Side chains at the interface of a minibinder and a nucleotidyltransferase domain

The starting design was a helical minibinder of 94 residues, set against a nucleotidyltransferase domain protein from Acididesulfobacillus acetoxydans.

Target sequence: MLAFEAEIADITRQIGERFNPEQVYLFGSCAKGWAHSRSDIDLCIIMPTRDKRVLVRDMLLELNYERDVDIVVYTPEEWSKHSQDPSTFANVIRRTGVKLRG

Starting binder: SARERVIEALAEEFGEFEAEMRALGLDPAGPEDDETIRGSQAELKRFRDWVRSGEARDLLLNEDFDSLSEAEQIVVAREAAKRYLDRERARLLQ

In silico complex, binder last:
């Protein structure tokens, strides 16, 4: 059971509409069922970009949300390579996260 | 829309600030590390918080601001961002 399901669904919808990512995962305490009232929504975005910093900036400034949101970005190439490698954070997200889109 | 162009202008001001800090060796985002990205976004999150609540939010939602042309709104928003970023610059250089 996901904490904050309505809030997570709404921001995922906005991300889909505005940025059209290939995949989105929820990770962190919300994905693990450990969330408390002040927990952030941690999102992993898989999409092409020439500059992850610009993409995160655009997302955090353009999206409409109340709860604090943390964003990590992988390009599809990075995700393909790293999500299968048990030593990486991407692999942790793939194994323990919840796929929200893609 | 005018709101989207105002947000874009604010984002551009932050981008210039970020580049300036990097050139001075004071990169506010820190090293790029996929496994520690959360800590590297502190200045961006502080700027986001300012944009969403406080001085910029009051300005952007003010009735007088809405009566300005789009070009005027962009100028006012950029000036507000520059004031905020001047304070952040001072904090980082102390």
């Amino acid at each position: 059971m996901l904490a904050f399901e309505a809030e997570i669904a709404d921001i995922t919808r906005q991300i889909g509409e505005r940025f059209n990512p290939e995949q989105v995962y929820l990770f962190g305490s919300c994905a693990k069922g450990w969330a408390h009232s002040r927990s952030d929504i941690d999102l992993c975005i898989i999409m092409p970009t020439r500059d992850k910093r610009v993409l995160v900036r655009d997302m955090l400034l353009e999206l409409n949300y109340e709860r604090d949101v943390d964003i990590v970005v992988y390009t599809p190439e990075e995700w393909s390579k790293h999500s299968q490698d048990p030593s990486t954070f991407a692999n942790v997200i793939r194994r323990t996260g919840v796929k929200l889109r893609g | 829309s005018a709101r989207e162009r105002v947000i874009e202008a604010l984002a551009e001001e932050f981008g210039e600030f970020e580049a300036e800090m990097r050139a001075l060796g004071l990169d506010p985002a820190g090293p790029e590390d996929d496994e520690t990205i959360r800590g590297s976004q502190a200045e961006l999150k502080r700027f986001r918080d300012w944009v969403r609540s406080g001085e910029a939010r009051d300005l952007l939602l003010n009735e007088d601001f809405d009566s300005l042309s789009e070009a005027e709104q962009i100028v006012v928003a950029r000036e507000a961002a520059k004031r905020y970023l001047d304070r952040e610059r001072a904090r980082l250089l102390q």

The binder's first two helices lay against target Val56, Arg57, Leu60 and Leu61. From helix 2, Gln41 hydrogen-bonded to the backbone of target Ile71, while Arg38, Lys45 and Arg48 paired with target aspartates. All structures and binding changes here were predicted rather than measured. Each variant was built on the best design so far, the reference, and only improvements were carried forward.

As I read the prediction, F14E+D34F+R38M was a large loss for binding. Binder Phe14 had rested on target Arg57, Arg38 had paired with target Asp42 and Asp70, and loop residue Asp34 had only grazed the surface. No reliable pose emerged, and no single mutation could be blamed.

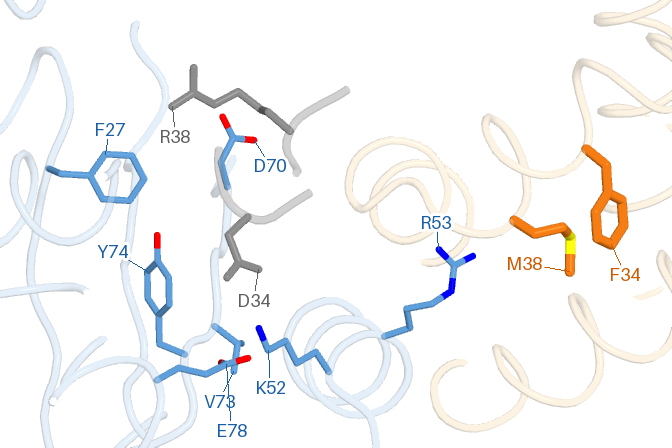
D34F and R38M laid onto the earlier pose near target Lys52, Asp70 and Glu78, with old side chains gray, new ones orange and target residues blue. In every panel, a dashed line is a polar contact in that particular model; the text goes by what most predictions agree on, which may be fewer bonds.

The E4A+D27S+I37G variant was predicted to associate about as readily as the reference. It gave up salt bridges to target Arg18 and Arg53 and Ile37's contact with target Val72. Binder Glu35 and Arg38 found new packing, which perhaps compensated.

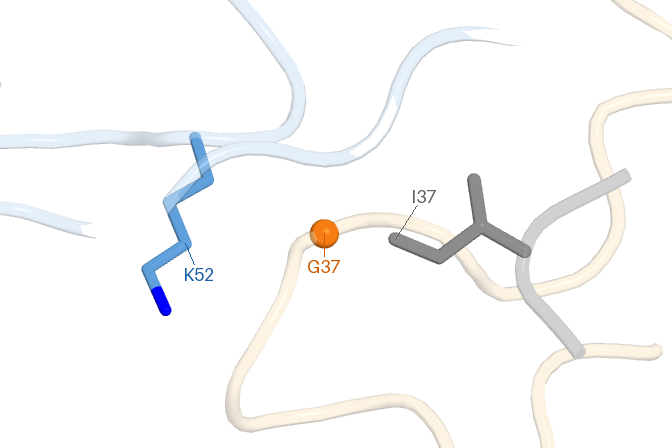
I37G near target Lys52, with the old binder laid onto the new pose.

The model suggested that G30P+I37G+L60F raised affinity, and this became the reference. Binder Pro30 only brushed target Arg53, and Gly37 and Phe60 made no lasting contact. However, binder Glu35 gained a hydrogen bond to target Tyr74, so the loop may have settled more favorably.

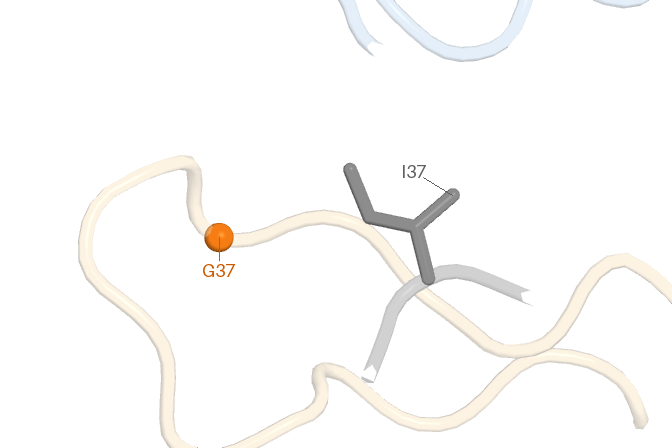
I37G, with the old binder laid onto the new pose.

In the F14M variant, the binder's predicted hold was far weaker. Phe14 in helix 1 had lain against target Arg57, and methionine gave no dependable pose. A flat aromatic ring probably suited that arginine better than a flexible chain did.

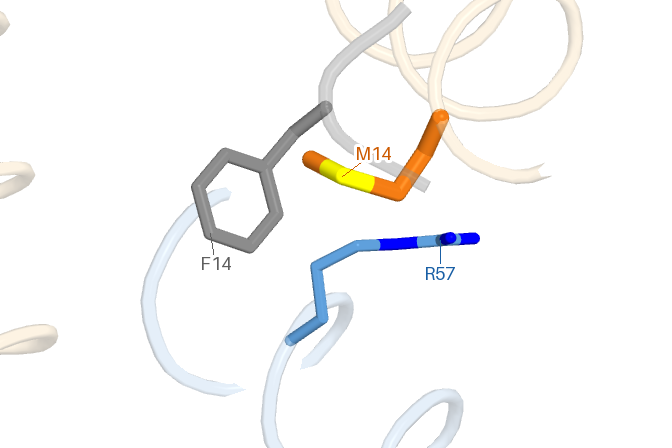
F14M laid onto the earlier pose beside target Arg57.

I took R38I to be a large loss for predicted binding. In this reference, binder Arg38 only skimmed target Val72, so its contacts did not explain why the pose became uncertain. Its charge near target Asp70 may have mattered.

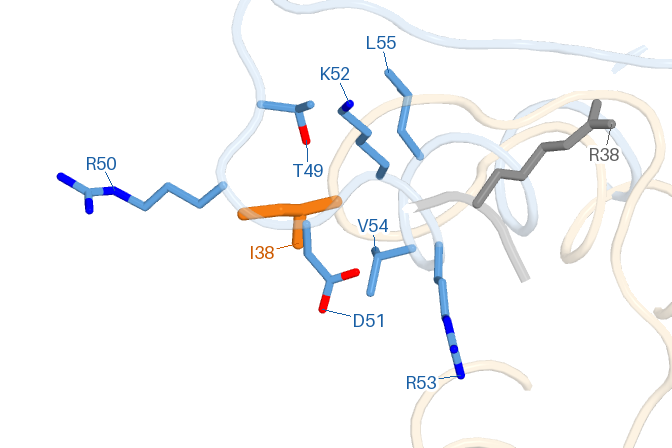
R38I laid onto the earlier pose, with target Thr49 through Leu55.

The I7L+P31E+Q41N variant was expected to associate far less readily. Binder Ile7 had touched target Leu61, Pro31 had grazed target Arg53, and Gln41 had bonded to the target's Ile71 backbone. The shorter asparagine might not reach that strand, but with three mutations and no trustworthy pose, this remained conjecture.

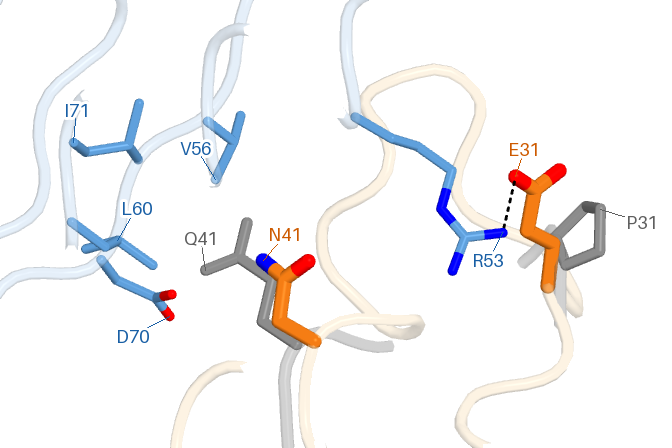
Q41N and P31E with target Arg53, Val56 and Ile71.

The model put affinity higher for P30W+S40Y+L44V, which became the reference. In helix 2, Tyr40 lay against target Arg53 and Arg57, where serine had made no stable contact. Binder Val44 kept target Arg57 and Leu60 and traded Val56 for Leu61, while Trp30 only brushed the target. The added aromatic surface was a plausible cause, though not an isolated one.

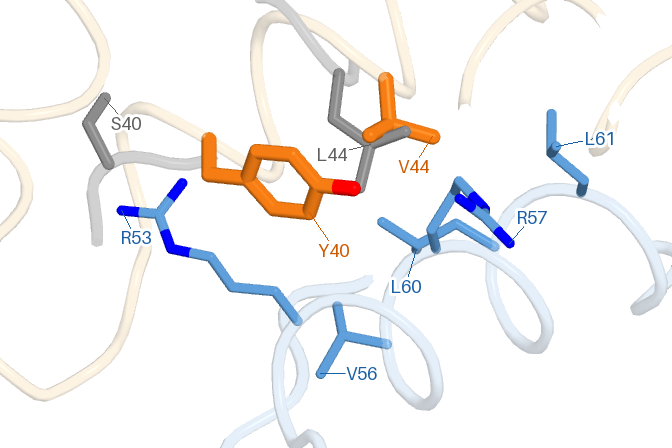
L44V and S40Y with target Arg53, Val56, Arg57, Leu60 and Leu61.

With L10F+A11G+E18R+Y40L, the computed hold was much weaker, and no pose was convincing. Binder Leu10 and Ala11 had touched only lightly, but Glu18 had paired with target Arg57. Reversing that charge and removing the Tyr40 ring probably suited the target's arginines poorly, and glycine may have loosened helix 1.

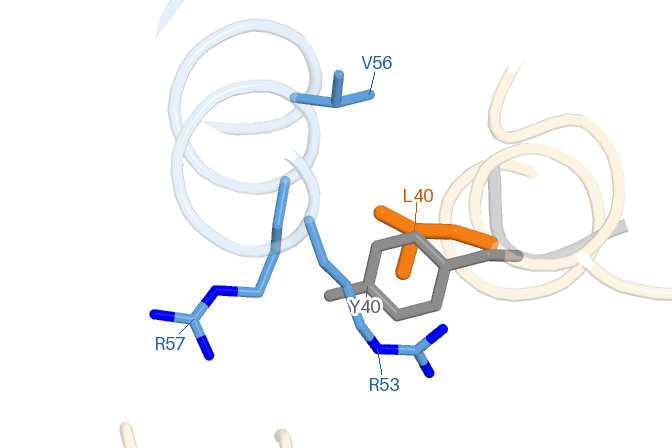
Y40L with target Arg53, Val56 and Arg57.

To my eye, V51I was a non-event for predicted binding. Neither side chain at this helix 2 position engaged the target consistently, although a few contacts changed elsewhere.

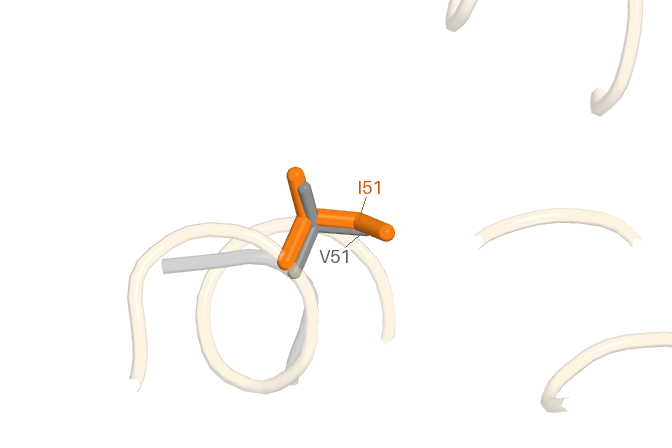
V51I in close-up.

The L85F variant was modelled as associating about as readily as the reference. This position in helix 5 made no lasting target contact with either leucine or phenylalanine.

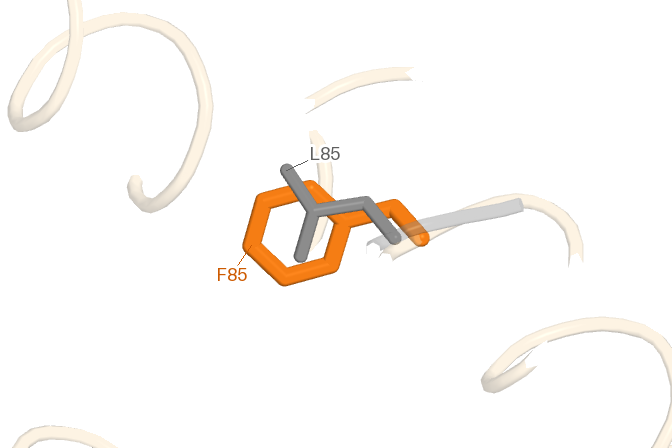
L85F in close-up.

The model left affinity far lower after G15A+Y40E+Q41Y+K45R. The binder adopted a different pose, in which Glu40 lacked the tyrosine's packing and Tyr41 bonded to target Asp70 instead of the Ile71 backbone. Binder Arg45 lost lysine's salt bridges to target Asp68 and Asp70, and Ala15 made no stable contact. The bulkier residues may not have fitted along the target strand.

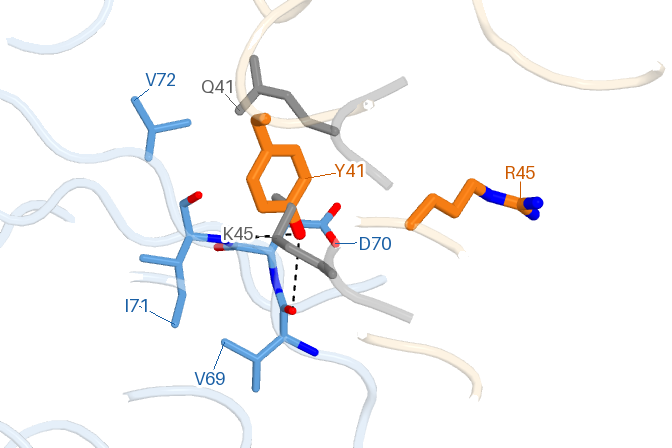
Q41Y and K45R by target Val69 through Val72, with the old binder laid onto the new pose.

In the V44K variant, the modelled hold was far weaker. Valine had nestled against target Arg57, Leu60 and Leu61, whereas lysine reached target Asp70 and Ile71 in a shifted pose. A new salt bridge apparently could not repay the loss of central nonpolar packing.

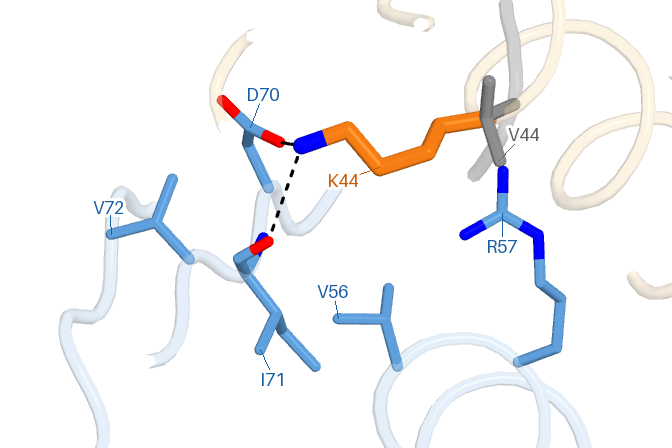
V44K with target Val56, Asp70 and Ile71, the old binder laid onto the new pose.

I read R3Y+A11E+Y40F as a large predicted loss for binding. Binder Arg3 had bonded to the backbone of target Glu62, and Ala11 had sat near target Asp58, where glutamate might be crowded or repelled. Binder Tyr40 also lost its hydroxyl. No reliable pose helped separate these effects.

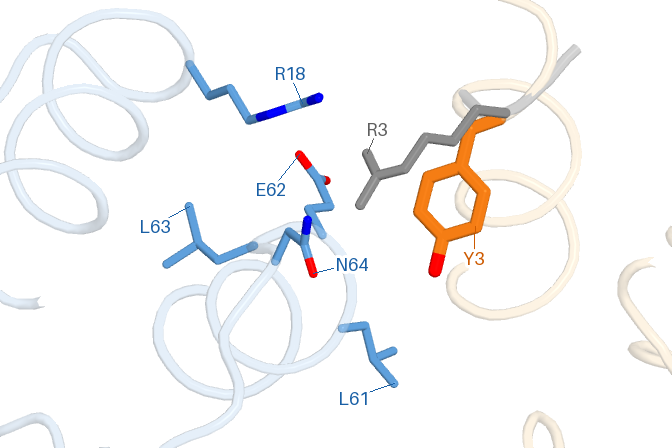
R3Y with target Arg18 and Leu61 through Asn64.

The R3Q+K45R+R48E variant was predicted to associate much less readily, and its placement was uncertain. Binder Arg48 had hydrogen-bonded to the target backbone at Leu60, Leu63 and Tyr65. Glutamate cannot donate such bonds, though replacing Arg3 or the salt-bridging Lys45 could also have hurt.

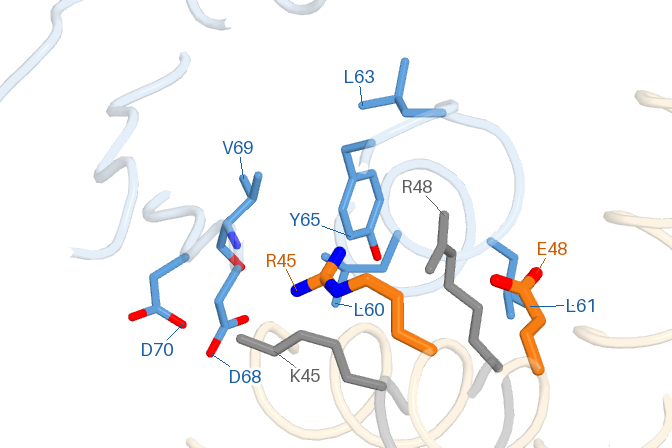
R48E and K45R laid onto the earlier pose near target Leu60, Tyr65, Asp68 and Asp70.

The model suggested that I7F left affinity about where it was. The ring in helix 1 kept isoleucine's contacts with target Leu61 and Glu62 and added Asp58, so there seemed to be room for bulk but little reward.

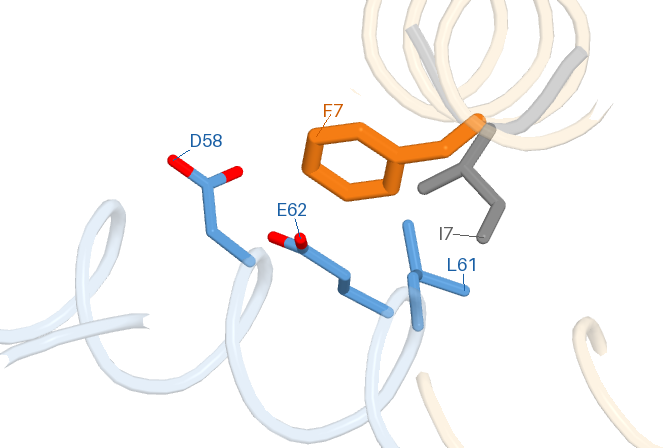
I7F with target Asp58, Leu61 and Glu62.

With E8R+V51I+S67A+L85F, the predicted hold was stronger, and all four mutations entered the reference. Arg8 in helix 1 formed a salt bridge with target Glu62, where glutamate had found no partner. Binder Ile51 grazed target Leu61, while Ala67 and Phe85 stayed clear. Since V51I and L85F had each been neutral alone, the charge reversal was the likeliest contributor, though unproven.

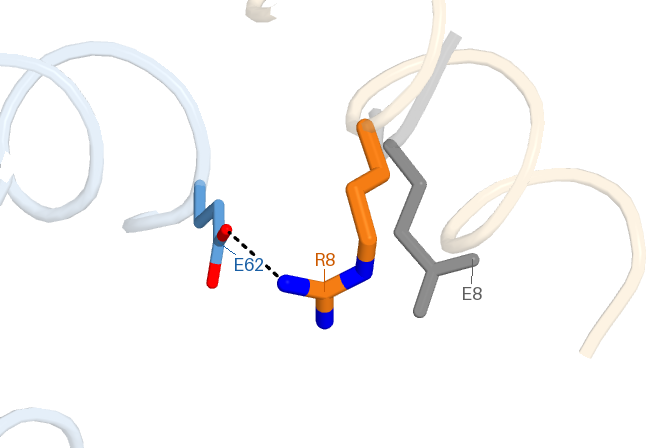
E8R with target Glu62.

The way I saw it, D27L was a gain for predicted binding, and it was kept. The loop lost its salt bridge to target Arg53, and leucine made no lasting contact, so local contacts did not explain the gain. Binder Tyr40 newly reached target Val56, hinting at an indirect effect.

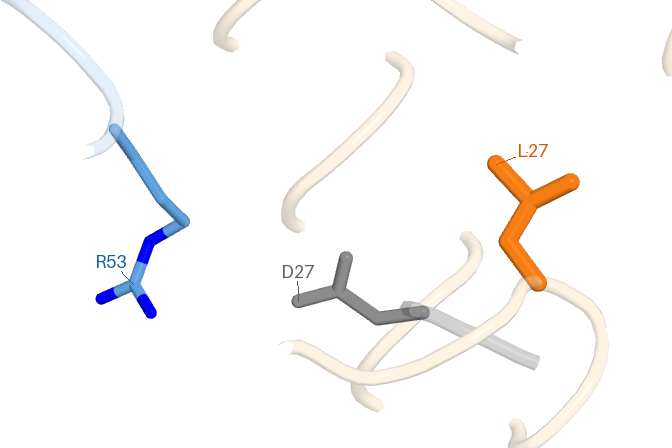
D27L with target Arg53.

The E35P+Q41L+K45R+A77V variant was expected to associate far less readily than the reference. Binder Pro35 lost glutamate's contacts with target Tyr74 and Phe89, Leu41 kept only target Val56, and Arg45 kept only target Asp70. Binder Val77 lay off the interface. The lost hydrogen bonds and packing probably added up.

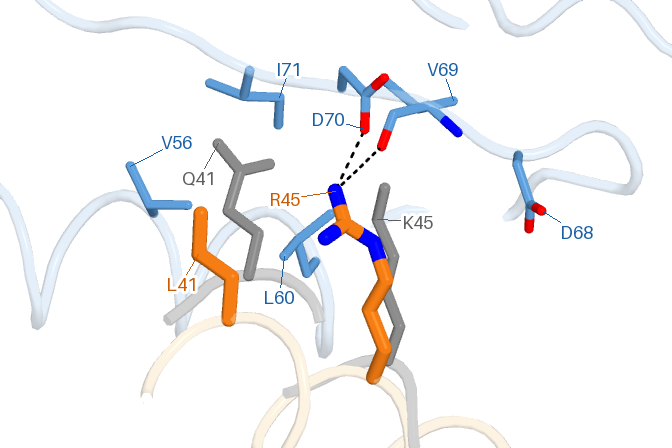
K45R and Q41L with target Val56, Leu60 and Asp68 through Ile71.

The best design overall carried E8R+D27L+G30W+I37G+S40Y+L44V+V51I+L60F+S67A+L85F. It had a confidently modelled interface and was predicted to bind far better than the start.

Final binder: SARERVIRALAEEFGEFEAEMRALGLLPAWPEDDETGRGYQAEVKRFRDWIRSGEARDLFLNEDFDALSEAEQIVVAREAAKRYFDRERARLLQ

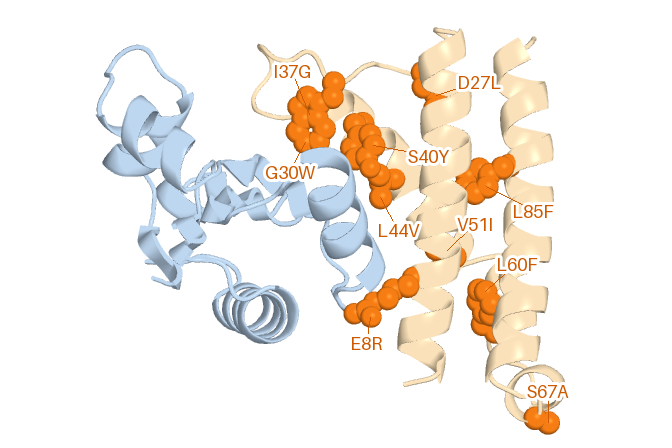
The final complex, with the target pale blue, the binder pale orange and side chains changed from the start as orange spheres.

The predictions favored a nonpolar center, with binder Ile7, Val44 and Phe47 around target Leu61, and aromatic Phe14, Trp30 and Tyr40 against the stretch bearing target Arg53 and Arg57. Around it they favored well-matched polar groups: binder Gln41 and Arg48 bonding to the target backbone, Lys45 pairing with target Asp68 and Asp70, Glu35 meeting target Tyr74, and Arg8 meeting target Glu62. They disfavored methionine at binder position 14, isoleucine in place of Arg38, and lysine at 44. Every variant that replaced Tyr40, Gln41, Lys45 or Arg48 also fared badly, although always alongside other mutations, so the cautious reading was to keep those side chains.